Researcher: The target is a virulence protein from Bacteroidales, and the site is a mostly helical surface with adjoining loops. The binder is a nanobody, numbered sequentially along its chain rather than by an antibody scheme.

Target sequence: MSRGIITISETDAVTMPTAPVWMMQFEIADLFGVFSCNVRKAIRAIYKNNELNEADTMRYIRQPDGISYDVYNLELVIAIAFRICSKESALFRRFIINEISTTKRETPVTLFVSCGRSNNRWYS

Starting nanobody: QVQLVESGGGLVQPGGSLRLSCVASGFTFSPYSLIIYGWFRQAPGKEREGLSLILGTRGGPTSYSDSVKGRFTISRDNAKNTVYLQMNSLKPEDTAVYYCVASPLSSSSLNLYWGQGTQVTVSS

Computed backbone of the complex, before any changes:
Amino acid sequence: MSRGIITISETDAVTMPTAPVWMMQFEIADLFGVFSCNVRKAIRAIYKNNELNEADTMRYIRQPDGISYDVYNLELVIAIAFRICSKESALFRRFIINEISTTKRETPVTLFVSCGRSNNRWYS
Amino acid sequence: QVQLVESGGGLVQPGGSLRLSCVASGFTFSPYSLIIYGWFRQAPGKEREGLSLILGTRGGPTSYSDSVKGRFTISRDNAKNTVYLQMNSLKPEDTAVYYCVASPLSSSSLNLYWGQGTQVTVSS
């Protein structure tokens, strides 16, 4: 199963995947530069307060070898970004604002997947 | 048809206050969808500037740009499907056309809807 993973590079560039976002807690913790326990607390608060529906924002992935894990979609990742105080969460929120500021009206936006390649020194 | 209508703009003296409203209509609301609402502005000859975001959950978490933090407050009335921007301590530098945005999320895209804008002029 292909899972979209959001990352922030060492140069503070947000990379959005082309595949649908489905991230594990530790991947979200890595994204925002926090511990997994911080992410778990945020997830619990979001669901407890009915900010998002768990059934629509989480999947349980069971593999044939018996290893299983929970993954969370883009909606939940964004909700977490607004609850966590970190350099990376602030960068992610700024990225969202910049995407909105520069996006044409009524244009679907695949968020920022190709930006790292545009940093190539060679331009046509 | 999705429509965002801003109101509340006008002429105000420095130090004054204004409250902008944005009424959203025409969304096929899903209890499973996250919508990001925000306020943006554009002054003549300047690039569009993002001011604030609010998640469309339970009157949800907010984010502010440094230029307006502490002076402007974004809020939402779920019953009226309306987003507000309370602007206090207005300065001549705040003179601009103010735009409301709504961005329904999917797992891989961020669709944008913009209002037509409302003029705010701050001068003595």
């Amino acid at each position: 199963m292909s899972r979209g993973i959001i990352t922030i590079s060492e140069t503070d560039a947000v990379t959005m995947p082309t595949a649908p976002v489905w991230m594990m807690q530790f991947e979200i913790a890595d994204l925002f530069g926090v511990f997994s326990c911080n992410v778990r607390k945020a997830i619990r608060a979001i669901y407890k307060n009915n900010e998002l529906n768990e059934a629509d924002t989480m999947r349980y992935i069971r593999q044939p070898d018996g290893i299983s894990y929970d993954v969370y979609n883009l909606e939940l990742v964004i909700a977490i970004a607004f609850r966590i105080c970190s350099k990376e969460s602030a960068l992610f929120r700024r990225f969202i604002i910049n995407e909105i500021s520069t996006t044409k009206r009524e244009t679907p936006v695949t968020l920022f997947v190709s930006c790292g390649r545009s940093n190539n020194r060679w331009y046509s | 048809q999705v429509q965002l209508v801003e109101s509340g703009g006008g002429l105000v003296q420095p130090g004054g206050s204004l409250r902008l409203s944005c009424v959203a209509s025409g969304f096929t609301f899903s209890p499973y969808s996250l919508i990001i609402y925000g306020w943006f502005r554009q002054a003549p000859g300047k690039e569009r500037e993002g001011l604030s975001l609010i998640l469309g959950t339970r009157g949800g978490p907010t984010s502010y740009s440094d230029s307006v933090k502490g002076r402007f407050t974004i809020s939402r009335d779920n019953a009226k499907n309306t987003v507000y921007l309370q602007m206090n301590s207005l300065k001549p530098e705040d003179t601009a056309v103010y735009y409301c945005v709504a961005s329904p999320l999917s797992s891989s895209s961020l669709n944008l809807y913009w209002g037509q804008g409302t003029q705010v002029t701050v001068s003595s």

How are the variants judged?

Modeller: Structures and outcomes alike come from computer prediction, not from measurement. Each variant is made from the best design so far and compared with it.

Researcher: What happens when the nanobody's CDR1 changes from serine 33 to phenylalanine?

Modeller: The edit is predicted to impair binding, so serine stays. Ser33 only grazes the target's Glu75, and the variant has no reliable pose. A bulky nonpolar ring may be a poor neighbour for that acidic side chain.

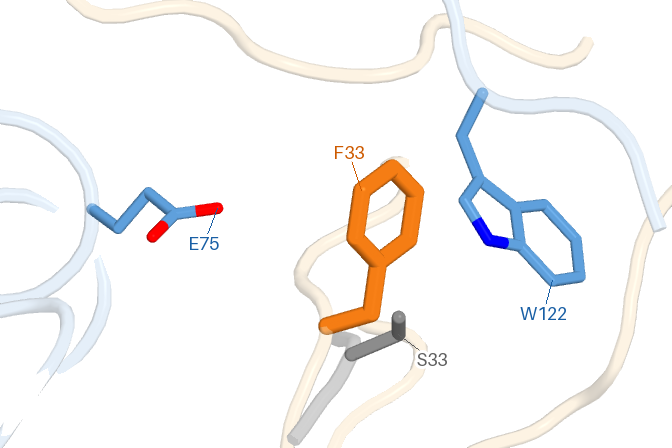
Serine 33 to phenylalanine, with the old side chain gray, the new one orange, and target residues Glu75 and Trp122 blue. Here and below, any dashes link polar atoms that lie close in one sampled model; the discussion ignores those that don't recur across predictions.

Researcher: And isoleucine 36 to tyrosine, in the same loop?

Modeller: Predicted binding is greatly impaired, and the edit is dropped. Ile36 rests against the target's Ile78, whereas the tyrosine variant cannot be placed with confidence. This aliphatic contact probably has little room for a ring.

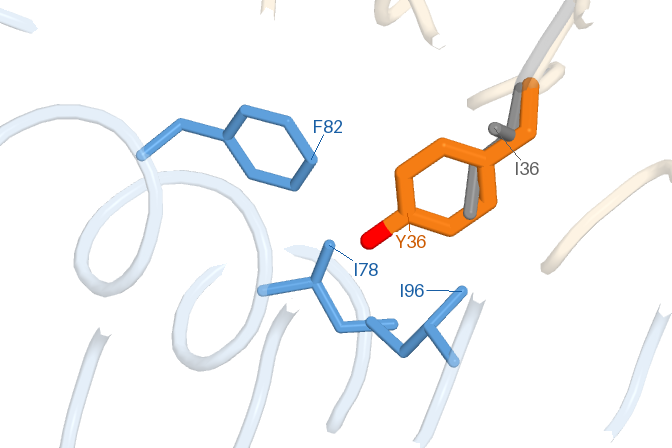
Isoleucine 36 to tyrosine, laid onto the earlier design's pose, with target Ile78, Phe82 and Ile96.

Researcher: What about serine 109 to threonine in CDR3?

Modeller: This is predicted to improve binding and is carried forward. The pose shifts, but neither residue holds a consistent contact with the target, so the contacts don't explain the gain.

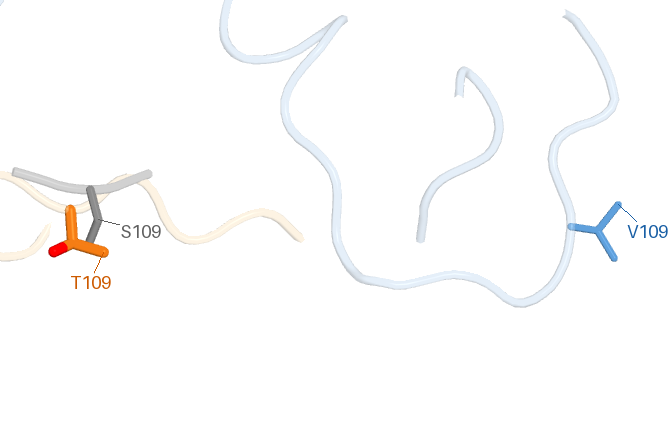
Serine 109 to threonine, with target Val109.

Researcher: In CDR2, how does leucine 55 to asparagine fare?

Modeller: It is predicted to impair binding severely, so leucine remains. Leu55 lies against the target's Phe82, and with asparagine no dependable pose emerges. A polar amide is presumably a poor substitute for hydrocarbon against that ring.

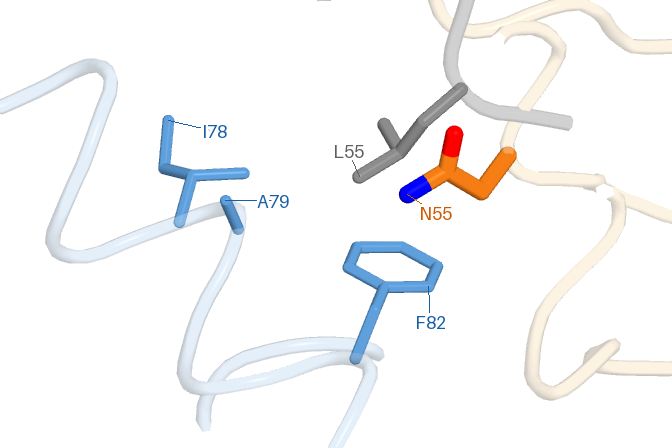
Leucine 55 to asparagine, with target Ile78, Ala79 and Phe82.

Researcher: What does isoleucine 36 to phenylalanine do?

Modeller: It greatly impairs predicted binding and is set aside. Isoleucine's contact with target Ile78 gives way to an uncertain pose. Since phenylalanine lacks tyrosine's hydroxyl, the shared problem is likely the ring's size or shape.

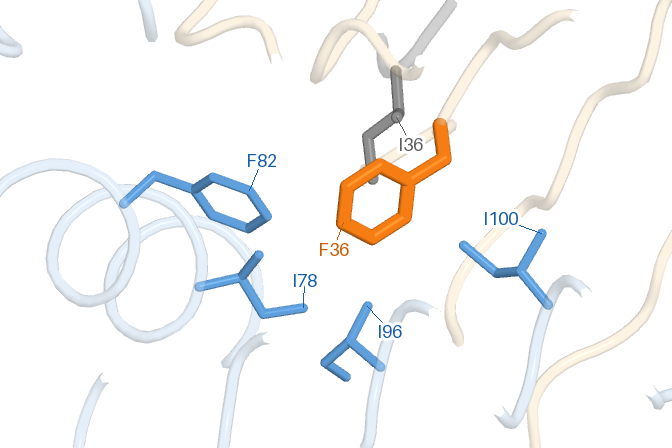
Isoleucine 36 to phenylalanine, with target Ile78, Phe82, Ile96 and Ile100.

Researcher: And leucine 53 to tyrosine, in CDR2?

Modeller: Binding is predicted to be sharply impaired, so Leu53 stays. It nestles among the target's Phe82, Ile96 and Ile97, while the variant has no trustworthy placement. Tyrosine's hydroxyl or rigid shape may suit this greasy patch badly.

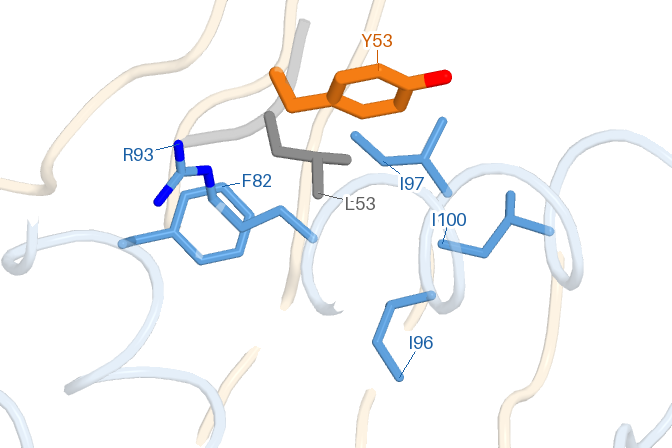
Leucine 53 to tyrosine, with target Phe82, Arg93, Ile96, Ile97 and Ile100.

Researcher: What comes of leucine 105 to valine, in CDR3?

Modeller: Predicted binding improves, making this the best design so far. Valine touches the same target residues as leucine: Leu74, Glu75 and Ile78. Elsewhere, binder Ser108 now meets target Pro20, and backbone hydrogen bonds join binder Leu110 to target Leu111 and binder Leu112 to target Val109. The shorter side chain may let the loop settle closer.

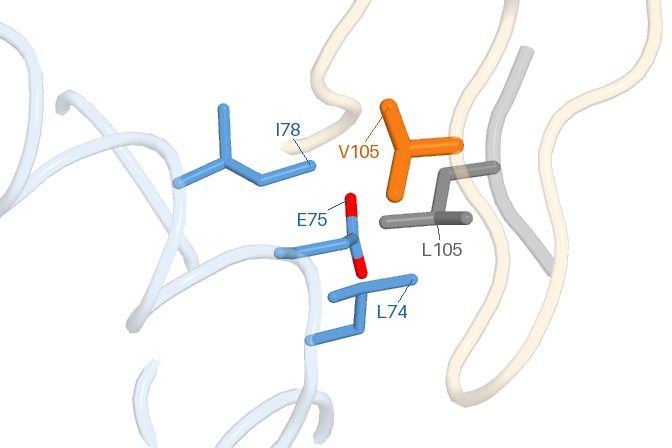
Leucine 105 to valine, with target Leu74, Glu75 and Ile78.

Researcher: How about proline 31 to glycine, in CDR1?

Modeller: Predicted binding is essentially unchanged, and proline is retained. Neither residue engages the target consistently, which may be why the added flexibility matters little.

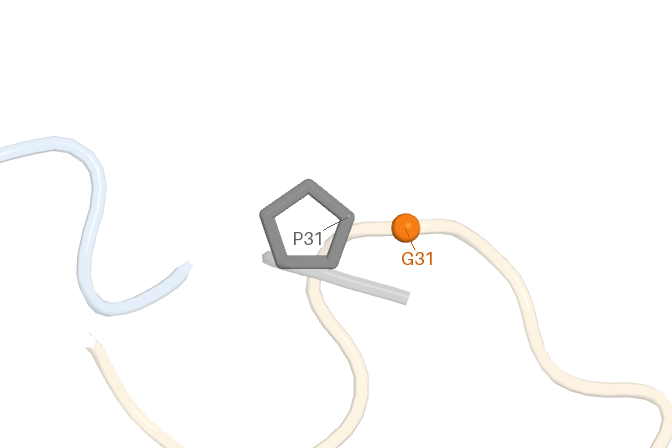
Proline 31 to glycine, with the old binder laid onto the new pose and no target residue close enough to draw.

Researcher: And arginine 58 to lysine, in CDR2?

Modeller: That is predicted to leave binding about the same, so arginine stays. Both positively charged side chains only brush the target's Asn49 and Glu51. The backbone hydrogen bond between binder Leu110 and target Leu111 disappears at no evident cost.

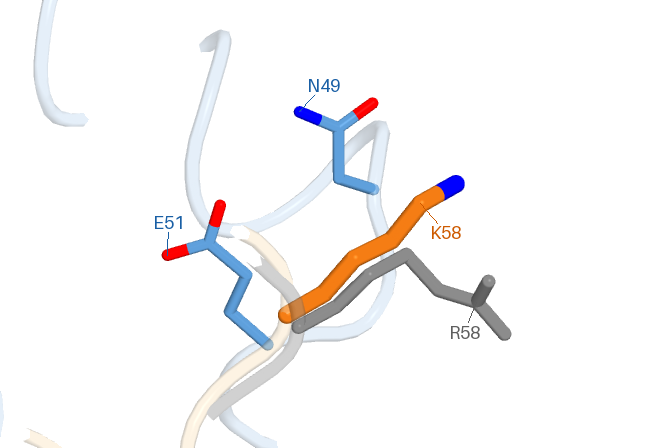
Arginine 58 to lysine, with target Asn49 and Glu51.

Researcher: What happens with threonine 109 to serine, which restores the starting residue?

Modeller: The reversal is predicted to improve binding and is kept. Thr109 by now leans on the target's Thr110, whereas serine lightly skims target Leu74 and the stretch from Thr110 to Val113. The earlier, opposite result came before valine occupied binder position 105, so the preference may depend on how the loop sits.

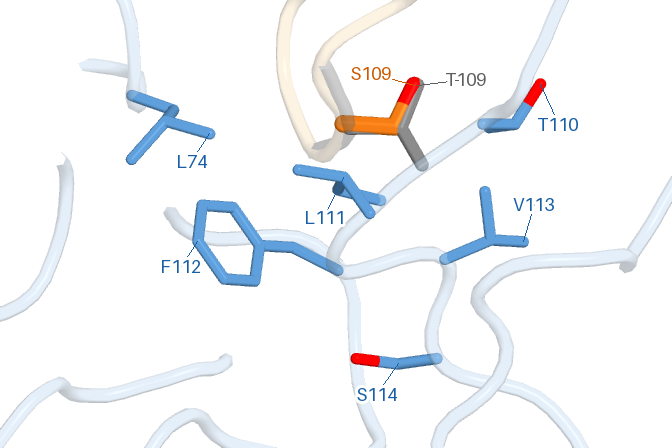
Threonine 109 to serine, with target Leu74 and Thr110 through Ser114.

Researcher: In CDR1, what about leucine 34 to phenylalanine?

Modeller: It is predicted to impair binding heavily and is discarded. Leu34 fits against the target's Glu75 and Ile78, and its backbone hydrogen-bonds to that glutamate. The variant has no reliable pose, perhaps because the ring crowds this arrangement.

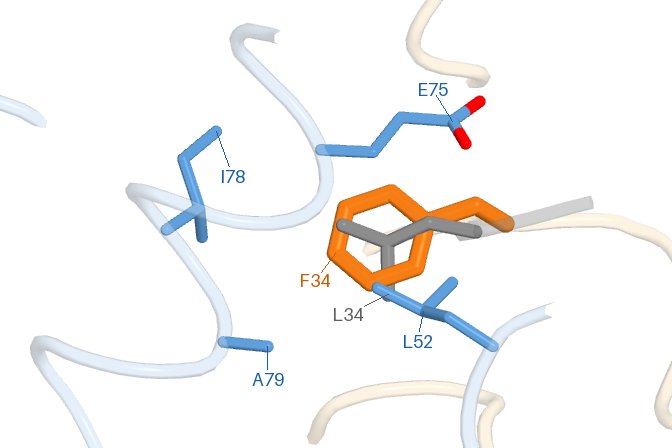
Leucine 34 to phenylalanine, with target Leu52, Glu75, Ile78 and Ala79.

Researcher: And tyrosine 32 to asparagine, also in CDR1?

Modeller: This impairs predicted binding, so the best design so far is unchanged. Tyr32 rests on the target's Asn50 and Asn53, while asparagine makes only glancing contact with Asn50 through Asn53 and Glu75. Losing the ring's broad surface plausibly costs packing in this pose.

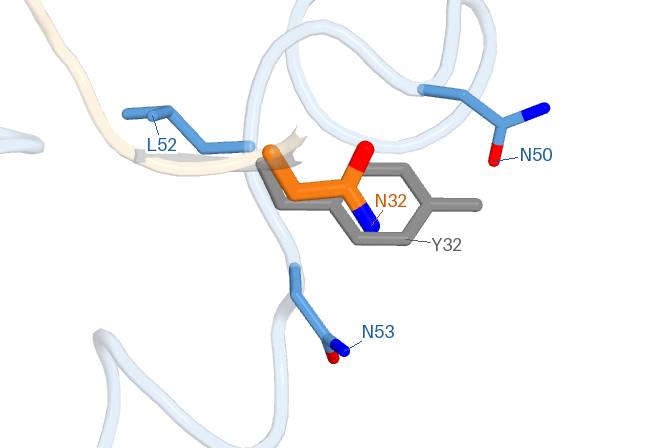
Tyrosine 32 to asparagine, with target Asn50, Leu52 and Asn53.

Researcher: What about tyrosine 32 to asparagine together with leucine 112 to proline, in CDR3?

Modeller: The pair is predicted to improve binding, and both edits are carried forward. The pose shifts, and Asn32 now sits against target Asn53. Pro112 keeps leucine's contacts with target Ile100 and Thr103, but loses the packing and backbone hydrogen bond with Val109. Binder Leu110 gains target Ile96 and Ile100. Binder Ser107 takes over from Ser108 at target Pro20 and gives up a backbone hydrogen bond with target Leu74.

Since the asparagine edit alone is unfavorable, proline makes the difference here, perhaps by restricting the loop's shape. No variant shows its effect alongside Tyr32.

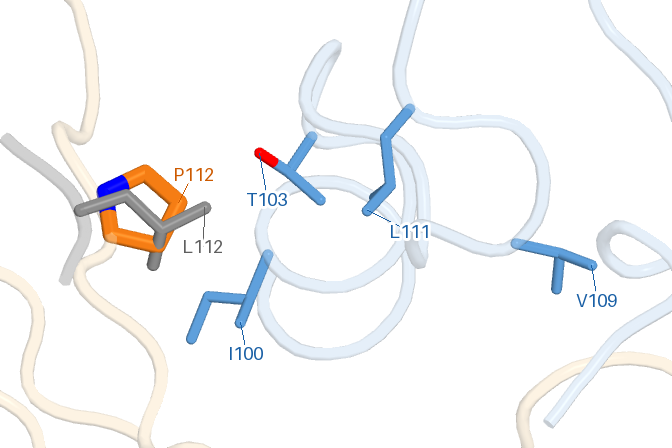
Leucine 112 to proline, with target Ile100, Thr103, Val109 and Leu111.

Researcher: How does proline 61 to leucine in CDR2 fare with serine 103 to leucine in CDR3?

Modeller: Together they are predicted to impair binding, and neither is kept. Leu61 retains proline's contact with target Phe82 and adds Arg83, while Leu103, like serine, touches target Ile100. In the shifted pose, binder Ile36 reaches target Ile96 and binder Ser63 hydrogen-bonds to target Arg93. However, binder Ser107 loses its backbone hydrogen bond with target Val21, and binder Leu110 leaves target Ile96 and Ile100. Those losses may outweigh the gains, though neither edit can be singled out.

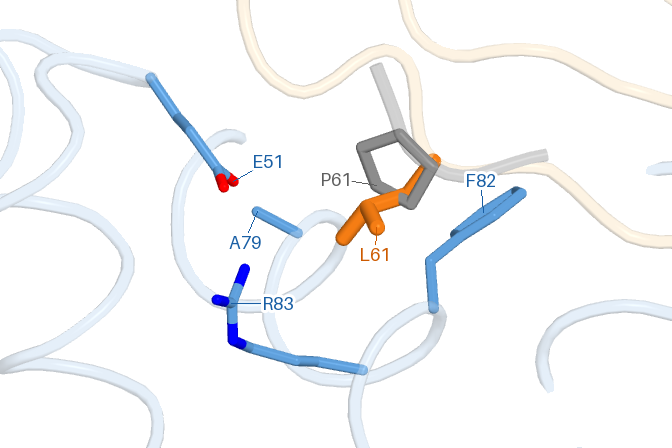
Proline 61 to leucine, with target Glu51, Ala79, Phe82 and Arg83.

Researcher: And serine 33 to arginine with leucine 53 to tryptophan?

Modeller: Predicted binding is impaired, so both are dropped. Where serine grazes target Glu75, arginine forms a salt bridge with it and also contacts Asp56. Trp53 keeps target Phe82 and Ile97 but loses Ile96. The pose moves, separating binder Val101 from target Ile100 and binder Ser107 from target Pro20. The salt bridge apparently cannot offset the lost packing, but each edit's share is unknown.

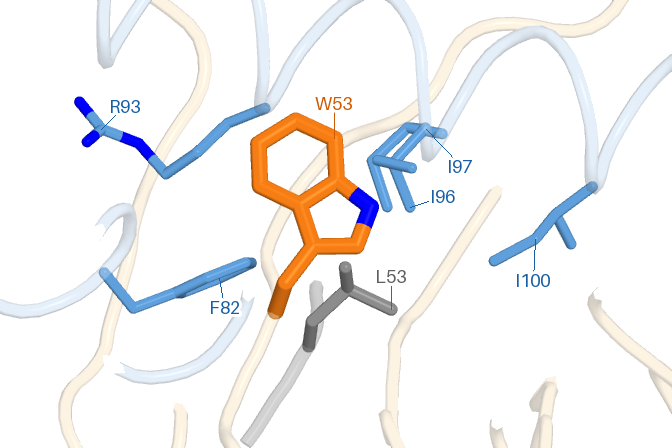
Leucine 53 to tryptophan, with target Phe82, Arg93, Ile96, Ile97 and Ile100.

Researcher: Which design comes out best overall?

Modeller: The one carrying tyrosine 32 to asparagine, leucine 105 to valine and leucine 112 to proline. Its predicted binding is greatly improved over the start, and its interface is modelled with confidence.

Final nanobody: QVQLVESGGGLVQPGGSLRLSCVASGFTFSPNSLIIYGWFRQAPGKEREGLSLILGTRGGPTSYSDSVKGRFTISRDNAKNTVYLQMNSLKPEDTAVYYCVASPVSSSSLNPYWGQGTQVTVSS

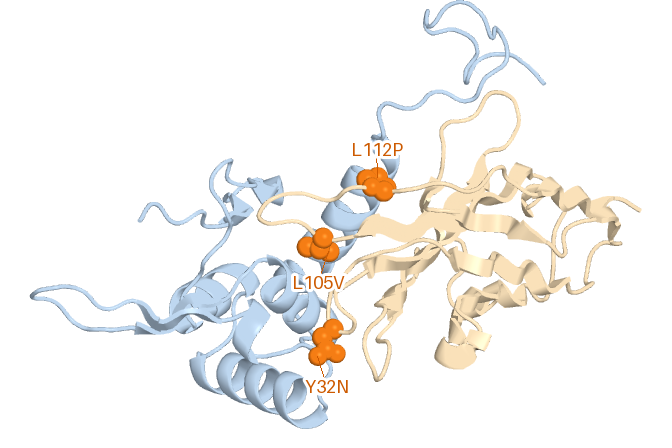
The whole final complex, with the target pale blue, the binder pale orange and the side chains that differ from the start as orange spheres.

Researcher: So what does this target want from a binder?

Modeller: The predictions favor medium-sized aliphatic side chains against its hydrophobic helical surface. Binder Leu34 and Ile36 cover target Ile78, while binder Leu53 and Leu55 cover target Phe82. The nanobody's framework residues Phe40 and Trp114 add packing around target Ile100, though no variant probes them.

In CDR3, they favor a compact valine at 105 against target Leu74, Glu75 and Ile78, with serine at 109 once that valine is present. They also favor proline at binder position 112, paired with asparagine at 32, in a pose that brings binder Leu110 onto target Ile96 and Ile100.

Binder positions 31 and 58 tolerate the edits tried. The predictions argue against aromatic rings at binder positions 33, 34, 36 and 53, a polar amide at 55, and larger side chains that add contacts while CDR3 loses its own.